The site on this target mixes two kinds of surface. Greasy patches sit beside arginines, a lysine and acidic side chains, so a binder has to bury nonpolar area without leaving charges unanswered. The target is a response regulator receiver protein from Magnetococcus marinus, a relative of the domains that bacteria switch by phosphorylating an aspartate. The binder is a 63-residue minibinder that meets it with two helices. Every structure and every outcome here comes from computation; nothing has been measured at the bench.

Target sequence: MQRNGSGRKSCGTHRKVLVVDDSEDNRVLLSHYLEEYDQEVVEAVDGHEAIDKFIENNACIDLVLMDLQMPGCDGLSATQRIREWEKAHSVPRVPIVVLSAHATESHRSSSFNAGCDEFVIKPIRRKRLKKIMAQFISDR

Starting binder sequence: NEELEEEAYRKLARLIELERELEAVKKYSKDPERILYLRAAIKQVKREIREVLERILAAARNR

Backbone model:
């Protein structure tokens, strides 16, 4: 049996960024920036919805922006469950960038231990988001 | 638009700082006058953020 591809199902024509944040204002600003860079956005308001949307859209999601502090299912729990789902389904890891209002070493360490690929302090400027996209979204 | 986006950034940063301060006051000093002040300040800055975001989106639609 030969496996030569990425292991991920082909997305049609629309690559997406999953934006997870319980604050409408934060989601609106991030979505505005992403759409100005021609990225389609999938939104989630908490960790449970993030997991559901990730599973529903896995083939098309190139990046997850994950708010750390959310009520109920927080960003660490959601990140861990996404990583477990990817492993269980033998799909490649999707880049997950955690967004945090708190810059402590504990929050940073916990985020990487949960499986994130980067830790960024909120709020995010447009130029910082562009750099994140360039780092983690490999195609045009 | 860069001026509006910078204003949104500054107000969001202010909101984060106010929320962190409110959390700390509620946990440690529990000063009721400080709590009342911080809650009012948070409410006001949230209104300002919403107004700035609406202006950003309106400017984008006009392009």
């Amino acid at each position: 049996m030969q496996r030569n591809g990425s292991g991920r199902k082909s997305c049609g024509t629309h690559r997406k960024v999953l934006v997870v944040d319980d604050s409408e204002d934060n989601r609106v600003l991030l979505s505005h920036y992403l759409e100005e860079y021609d990225q389609e956005v999938v939104e989630a308001v908490d960790g449970h919805e993030a997991i559901d949307k990730f599973i529903e859209n896995n083939a098309c999601i190139d990046l997850v922006l994950m708010d750390l502090q959310m009520p109920g299912c927080d960003g660490l729990s959601a990140t861990q469950r996404i990583r477990e789902w990817e492993k269980a389904h033998s799909v490649p890891r999707v880049p997950i960038v955690v967004l945090s209002a708190h810059a402590t070493e504990s929050h940073r360490s916990s985020s990487f231990n949960a499986g994130c690929d980067e830790f960024v302090i909120k709020p995010i400027r447009r130029k910082r988001l562009k750099k994140i996209m360039a780092q983690f979204i490999s195609d045009r | 638009n860069e001026e509006l986006e910078e204003e949104a950034y500054r107000k969001l940063a202010r909101l984060i700082e106010l929320e962190r301060e409110l959390e700390a006051v509620k946990k440690y000093s529990k000063d009721p006058e400080r709590i009342l002040y911080l809650r009012a300040a948070i409410k006001q800055v949230k209104r300002e953020i919403r107004e700035v975001l609406e202006r950003i989106l309106a400017a984008a639609r006009n392009r």

On the target, Val28, Leu29, His32 and Tyr33 lie on helices near the acidic Asp25, while Ala101, His102, Lys122, Pro123, Ile124 and Arg125 lie in loops, with Arg126 on a helix just beyond. In the starting model, binder helix 1 covers the loops and the arginines, and helix 2 lies along Asp25, Val28, Leu29 and His32. This starting binder is the first reference. Each mutant is compared with the current reference and replaces it only if its predicted binding is stronger.

## Mutant 1: positions 20 and 46

What happens when p.Arg20Leu, late in helix 1, is combined with p.Lys46Trp in helix 2?

Prediction: predicted binding is weaker, and the reference stays. Leu20 still packs against the target's His102, as Arg20 does, and Trp46 gains packing on Asp25, which Lys46 only grazes. These contacts don't explain the loss. Perhaps a large aromatic ring gains little beside a charged aspartate.

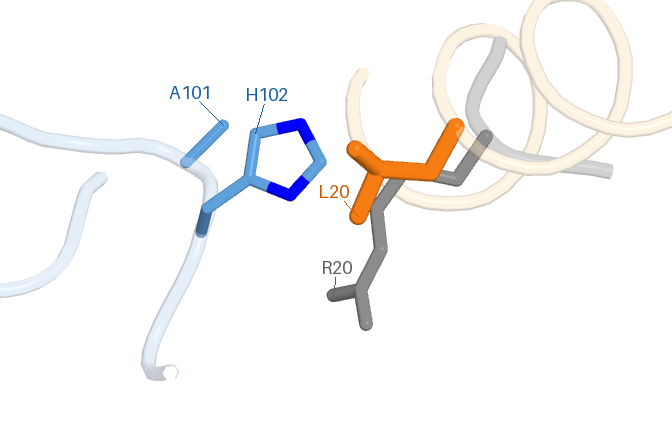
Close-up of p.Arg20Leu, with the old side chain in gray, the new one in orange and the target's Ala101 and His102 in blue. These views use one predicted model apiece and draw its polar contacts as dashes; the discussion ignores those that don't recur across predictions.

## Mutant 2: positions 6 and 9

Can helix 1 accept p.Glu6Met together with p.Tyr9His?

Prediction: the reference holds, because this pair has weaker predicted binding. Glu6 forms a salt bridge with the target's Arg125, whereas Met6 only packs on it. His9 still packs on Pro123 and Arg125, but its hydrogen bond goes to the backbone of Pro123 instead of to Arg125. Losing the negative charge opposite Arg125 is a likely cost, though the two mutations are not separated.

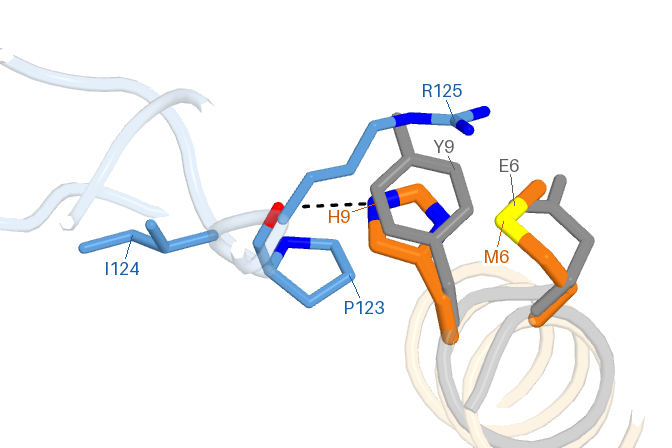
Close-up of p.Tyr9His and p.Glu6Met, with the target's Pro123, Ile124 and Arg125.

## Mutant 3: positions 9, 13 and 53

What do p.Tyr9Gln and p.Ala13Val in helix 1 do alongside p.Leu53Trp in helix 2?

Prediction: much weaker predicted binding, so nothing is carried forward. In the reference, Tyr9 and Ala13 pack on the target's Pro123, and Leu53 packs on Asp25, Val28 and Leu29. The mutant's modelled position is too uncertain for its contacts to be read. One possible factor is size, since valine and tryptophan are both bulkier than the residues they replace.

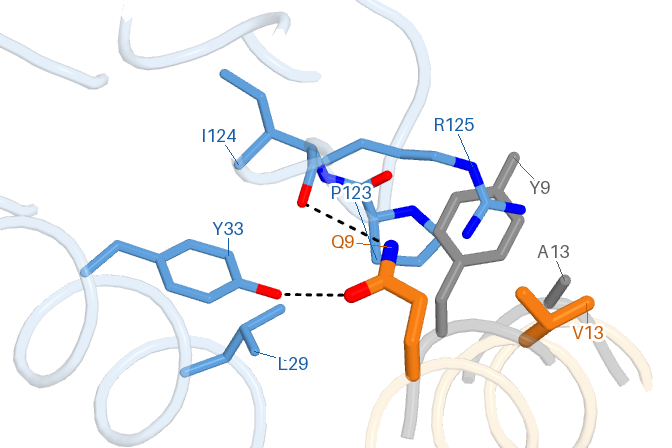
Close-up of p.Tyr9Gln and p.Ala13Val, with the target's Leu29, Tyr33, Pro123, Ile124 and Arg125.

## Mutant 4: positions 12, 50 and 57

Do three conservative swaps, p.Leu12Ile in helix 1 with p.Arg50Lys and p.Leu57Phe in helix 2, leave binding intact?

Prediction: no, predicted binding is much weaker and the reference is kept. Yet Ile12 still packs on the target's Pro123, and Phe57 still packs on Val28 and His32. Only the slight approach of Arg50 to Asp25 disappears with Lys50. So large a drop is not explained by these contacts; the changed side-chain shapes may fit less well.

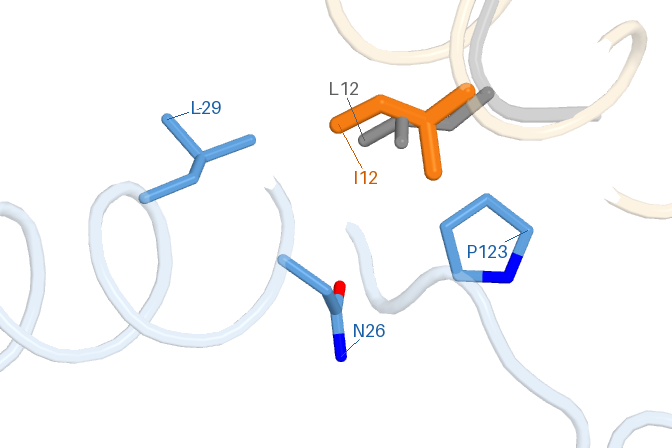
Close-up of p.Leu12Ile, with the target's Asn26, Leu29 and Pro123.

## Mutant 5: positions 46, 49 and 56

How does helix 2 respond to p.Lys46Asp, p.Ile49Val and p.Ile56Met together?

Prediction: predicted binding is about the same, and the reference stays. Asp46 brings a like charge close to the target's Asp25. Val49 keeps the packing on Asp25, and Met56 keeps His32 while adding Leu29. On helix 1, Leu12 gains Asn26 and Leu29, Glu5 trades packing on Tyr33 for His32, and Tyr9 loses its hydrogen bond to Arg125. Gains and losses may simply offset each other.

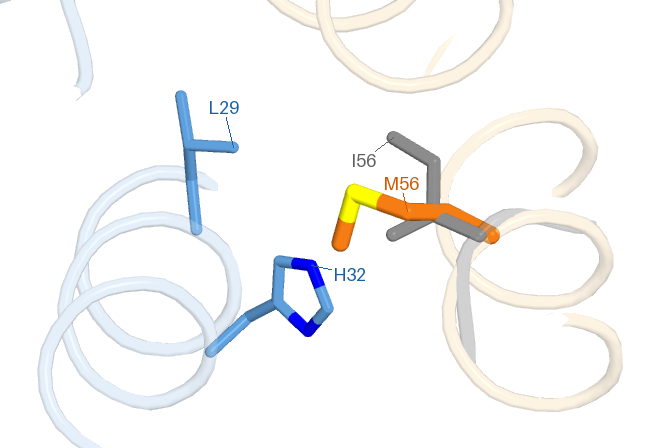
Close-up of p.Ile56Met, with the target's Leu29 and His32.

## Mutant 6: positions 5, 16 and 20

What if helix 1 carries p.Glu5Gln, p.Ile16Gly and p.Arg20Gln?

Prediction: predicted binding becomes much weaker, and the reference is unchanged. Its Glu5 packs on the target's Tyr33 and pairs with Arg126, its Ile16 packs on Ala101 and Lys122, and its Arg20 packs on His102. No trustworthy arrangement emerges for the mutant, so its new contacts are unknown. Glutamine's lack of charge and glycine's lack of a side chain plausibly both hurt.

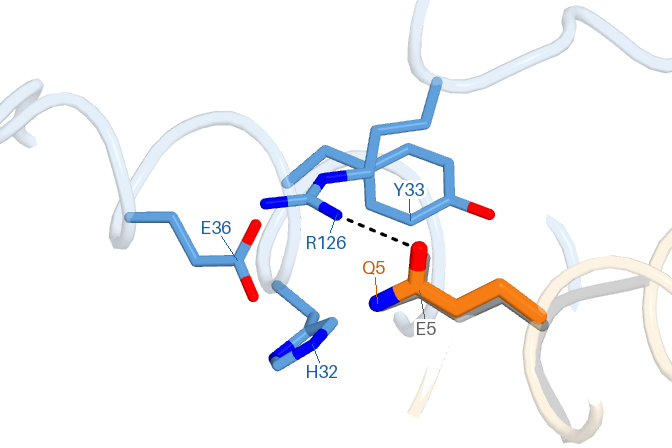
Close-up of p.Glu5Gln, with the target's His32, Tyr33, Glu36 and Arg126.

## Mutant 7: positions 5 and 6

Does it matter if p.Glu5Asp shortens one acid in helix 1 while p.Glu6Arg reverses the charge of its neighbour?

Prediction: it does, with weaker predicted binding, and the reference remains. Asp5 keeps its packing on the target's Tyr33 and its salt bridge with Arg126, and adds a hydrogen bond to Tyr33. Arg6, however, has no steady contact, and Tyr9 loses its hydrogen bond to Arg125. Repulsion between Arg6 and the target's Arg125 is a reasonable inference.

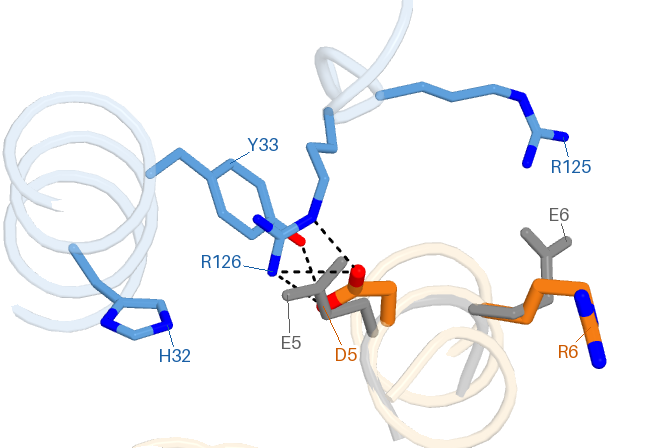
Close-up of p.Glu5Asp and p.Glu6Arg, with the target's His32, Tyr33, Arg125 and Arg126.

## Mutant 8: positions 5 and 50

Can the binder do without two charged side chains, through p.Glu5Ala in helix 1 and p.Arg50Thr in helix 2?

Prediction: weaker predicted binding, so both mutations are dropped. The binder is modelled in a different pose, and neither Ala5 nor Thr50 touches the target steadily. Alanine cannot replace Glu5's salt bridge with the target's Arg126, which may help explain the move, but Arg50 changes too.

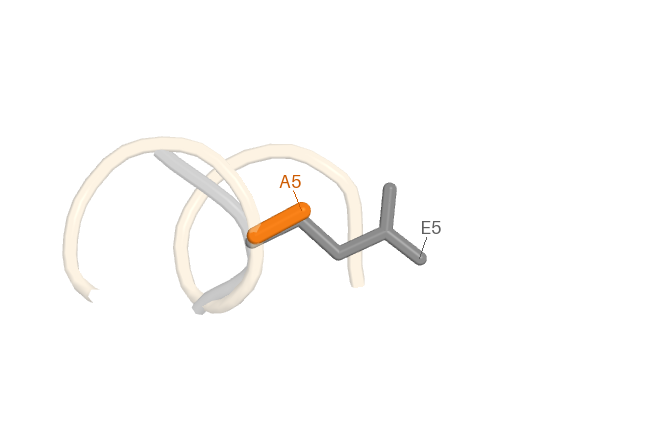
Close-up of p.Glu5Ala, with the old binder laid onto the new pose and no target residue near enough to be drawn.

## Mutant 9: positions 6, 53 and 57

What follows from p.Glu6Asp in helix 1 with p.Leu53Tyr and p.Leu57Tyr in helix 2?

Prediction: the mutant has weaker predicted binding than the reference, which stays. Asp6 only grazes the target's Arg125, and Tyr9 loses its hydrogen bond there. Tyr53 keeps the packing of Leu53 and adds a hydrogen bond to the backbone of Asp25, while Tyr57 keeps Val28 but loses His32. Glu5 gains His32, and Leu12 gains Asp25 and Asn26. The shorter acid at position 6 probably reaches Arg125 less well.

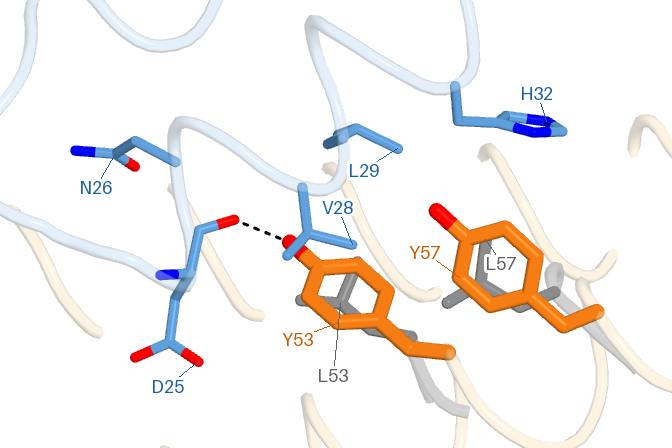
Close-up of p.Leu53Tyr and p.Leu57Tyr, with the target's Asp25, Asn26, Val28, Leu29 and His32.

## Mutant 10: positions 23, 53 and 57

How do p.Glu23Tyr in helix 1 and p.Leu53Phe and p.Leu57Gln in helix 2 fare together?

Prediction: predicted binding is much weaker, and the reference is retained. Position 23 has no steady target contact before or after. Phe53 packs on the target's Asp25, Val28 and Leu29, just as Leu53 does, but Gln57 loses Val28 and His32. Glu5 swaps Tyr33 for His32, Tyr9 loses its hydrogen bond to Arg125, and Leu12 gains Asp25 and Asn26. Polar glutamine is probably a poor stand-in for leucine's nonpolar packing.

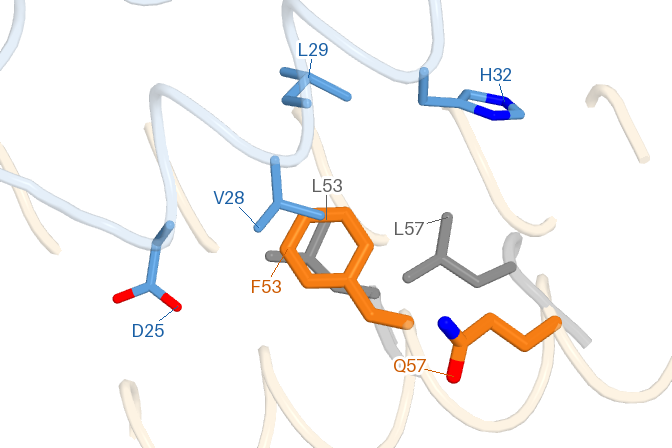
Close-up of p.Leu53Phe and p.Leu57Gln, with the target's Asp25, Val28, Leu29 and His32.

## Mutant 11: positions 6 and 23

What happens if helix 1 loses two acids, through p.Glu6Ile and p.Glu23Gln?

Prediction: much weaker predicted binding, with no change of reference. Residue 23 again has no steady contact in either version. Ile6 loses the salt bridge with the target's Arg125, Tyr9 loses its hydrogen bond to the same arginine, and Leu57 no longer packs on His32, although Ile16 gains Pro123. Isoleucine cannot answer a positive charge, which makes position 6 the likelier source of the loss.

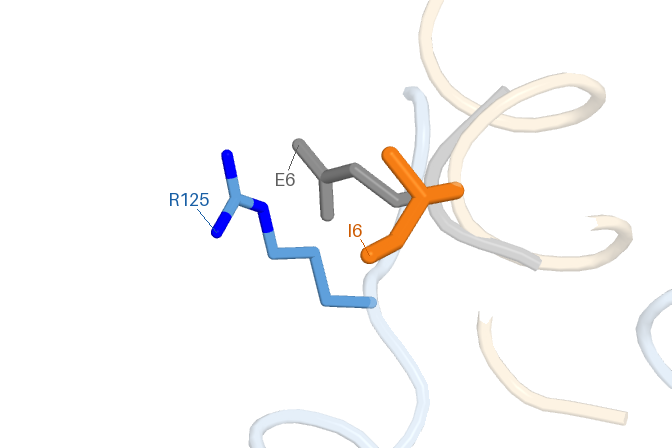
Close-up of p.Glu6Ile, with the target's Arg125.

## Mutant 12: positions 6, 16 and 53

Will the interface tolerate p.Glu6Arg and p.Ile16Val in helix 1 with p.Leu53Asn in helix 2?

Prediction: predicted binding is much weaker, and the reference stands. The pose shifts. Arg6 makes no steady contact, Val16 only grazes the target's Ala101, Lys122 and Pro123, and Asn53 keeps Val28 while gaining a hydrogen bond to the backbone of Asp25. It loses the packing on Leu29. Smaller or more polar side chains probably bury less here, but the three effects can't be separated.

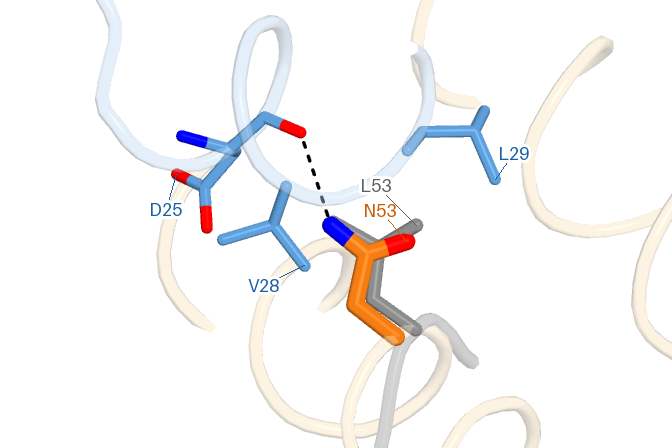
Close-up of p.Leu53Asn, with the target's Asp25, Val28 and Leu29.

## Mutant 13: positions 9 and 30

What does p.Tyr9Phe in helix 1 do together with p.Lys30Gly in the loop between the helices?

Prediction: stronger predicted binding, so both mutations enter the reference. Phe9 gives up the hydrogen bond to the target's Arg125 but keeps its packing on Pro123 and Arg125 and adds Ile124. Position 30 has no steady contact before or after. A nonpolar ring may suit this partly greasy patch, though a contribution from the loop can't be excluded.

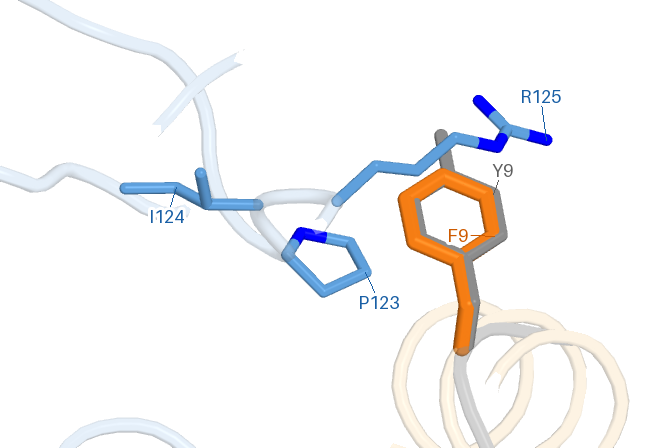
Close-up of p.Tyr9Phe, with the target's Pro123, Ile124 and Arg125.

## Mutant 14: positions 8, 20 and 21

Now with Phe9 and Gly30 in place, what do p.Ala8Ile, p.Arg20Asp and p.Glu21Gln do in helix 1?

Prediction: predicted binding is stronger again, and all three mutations are carried forward. Ile8 packs on the target's Leu29, which Ala8 barely reaches. Asp20 replaces Arg20's packing on His102 with a hydrogen bond, while residue 21 has no steady contact in either version. Added nonpolar bulk at position 8 is a plausible help, but the shares are unknown.

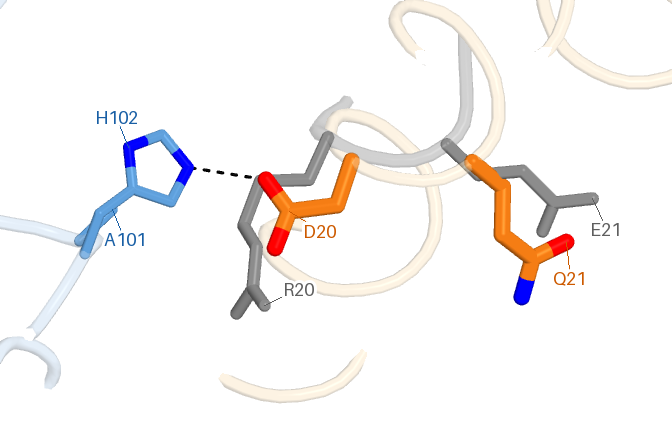
Close-up of p.Arg20Asp and p.Glu21Gln, with the target's Ala101 and His102.

## Mutant 15: positions 9, 12 and 53

Is there room for larger rings, with p.Phe9Trp and p.Leu12Phe in helix 1 and p.Leu53Tyr in helix 2?

Prediction: much weaker predicted binding, and the reference keeps Phe9, Leu12 and Leu53. There, Phe9 and Leu12 pack on the target's Pro123, and Leu53 packs on Asp25, Val28 and Leu29. The model can't settle the mutant's position, so no new contacts can be named. Three bulkier side chains at once may be more than the interface can hold.

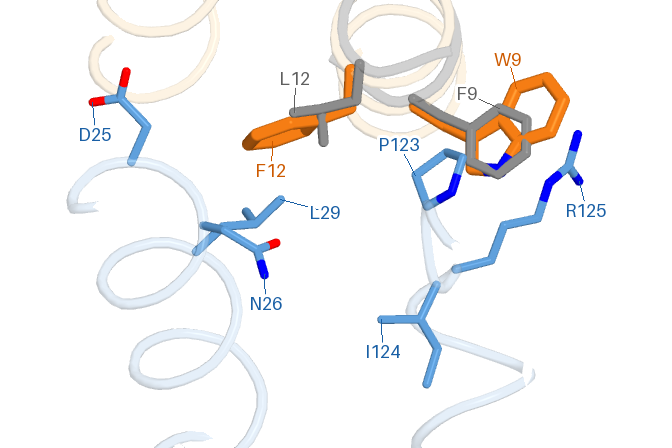
Close-up of p.Leu12Phe and p.Phe9Trp, with the target's Asp25, Asn26, Leu29, Pro123, Ile124 and Arg125.

## Mutant 16: positions 12 and 20

What if helix 1 takes two glutamines, p.Leu12Gln and p.Asp20Gln?

Prediction: stronger predicted binding, so both glutamines join the reference. Gln12 still packs on the target's Pro123. Gln20 exchanges Asp20's hydrogen bond to His102 for one to the backbone of Ala101. Elsewhere, Ile16 gains Pro123 and Arg50 gains packing on Asp25. Glutamine's polar, uncharged end may suit position 20, but the gain can't be divided between the two.

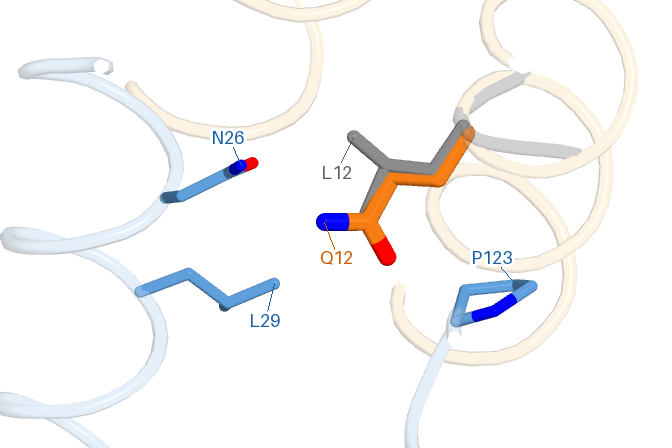
Close-up of p.Leu12Gln, with the target's Asn26, Leu29 and Pro123.

## What this target wants from a binder

The last reference is the best design overall, with much stronger predicted binding than the start. It carries p.Ala8Ile, p.Tyr9Phe, p.Leu12Gln, p.Arg20Gln, p.Glu21Gln and p.Lys30Gly.

Final binder sequence: NEELEEEIFRKQARLIELEQQLEAVKKYSGDPERILYLRAAIKQVKREIREVLERILAAARNR

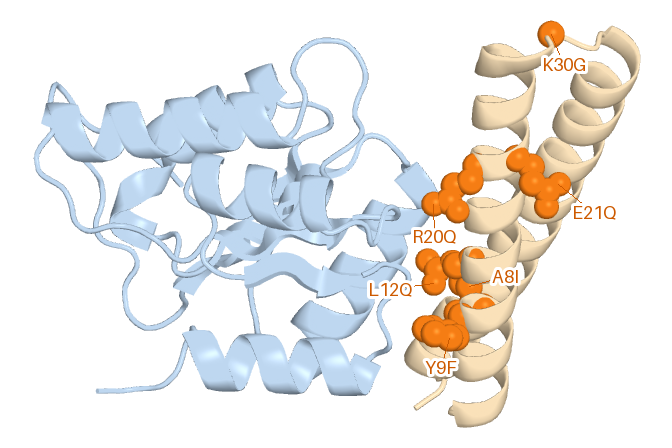
The whole final complex, with the target in pale blue, the binder in pale orange and the side chains that differ from the start as orange spheres.

The predictions favor acids at binder positions 5 and 6, facing the target's Arg126 and Arg125. Every replacement of Glu6 comes with weaker predicted binding, whether it is nonpolar, positive or a shorter acid, though always in company. At position 5, aspartate keeps the key contacts, while the mutants with glutamine or alanine do worse.

Position 9 favors phenylalanine against Pro123, Ile124 and Arg125; the mutants with histidine, glutamine or tryptophan all lose ground. Isoleucine looks useful at position 8, near Leu29, and at position 16, where the mutants with glycine or valine fare worse. Small Ala13 is best left alone, on the evidence of a single mixed mutant.

On helix 2, leucine is the safest choice at positions 53 and 57, beside Val28, Leu29 and His32. Aromatic and polar replacements appear only in weaker mutants, even where contacts survive. Positions 49 and 56 seem to tolerate other nonpolar side chains, and Arg50 is worth keeping near Asp25.

Polar side chains can work at the edges: glutamine at positions 12 and 20 belongs to the best design. What to avoid is a positive or nonpolar residue facing Arg125, and extra bulk in several packed positions at once. Since most mutations were tried together, these are leanings to test one at a time.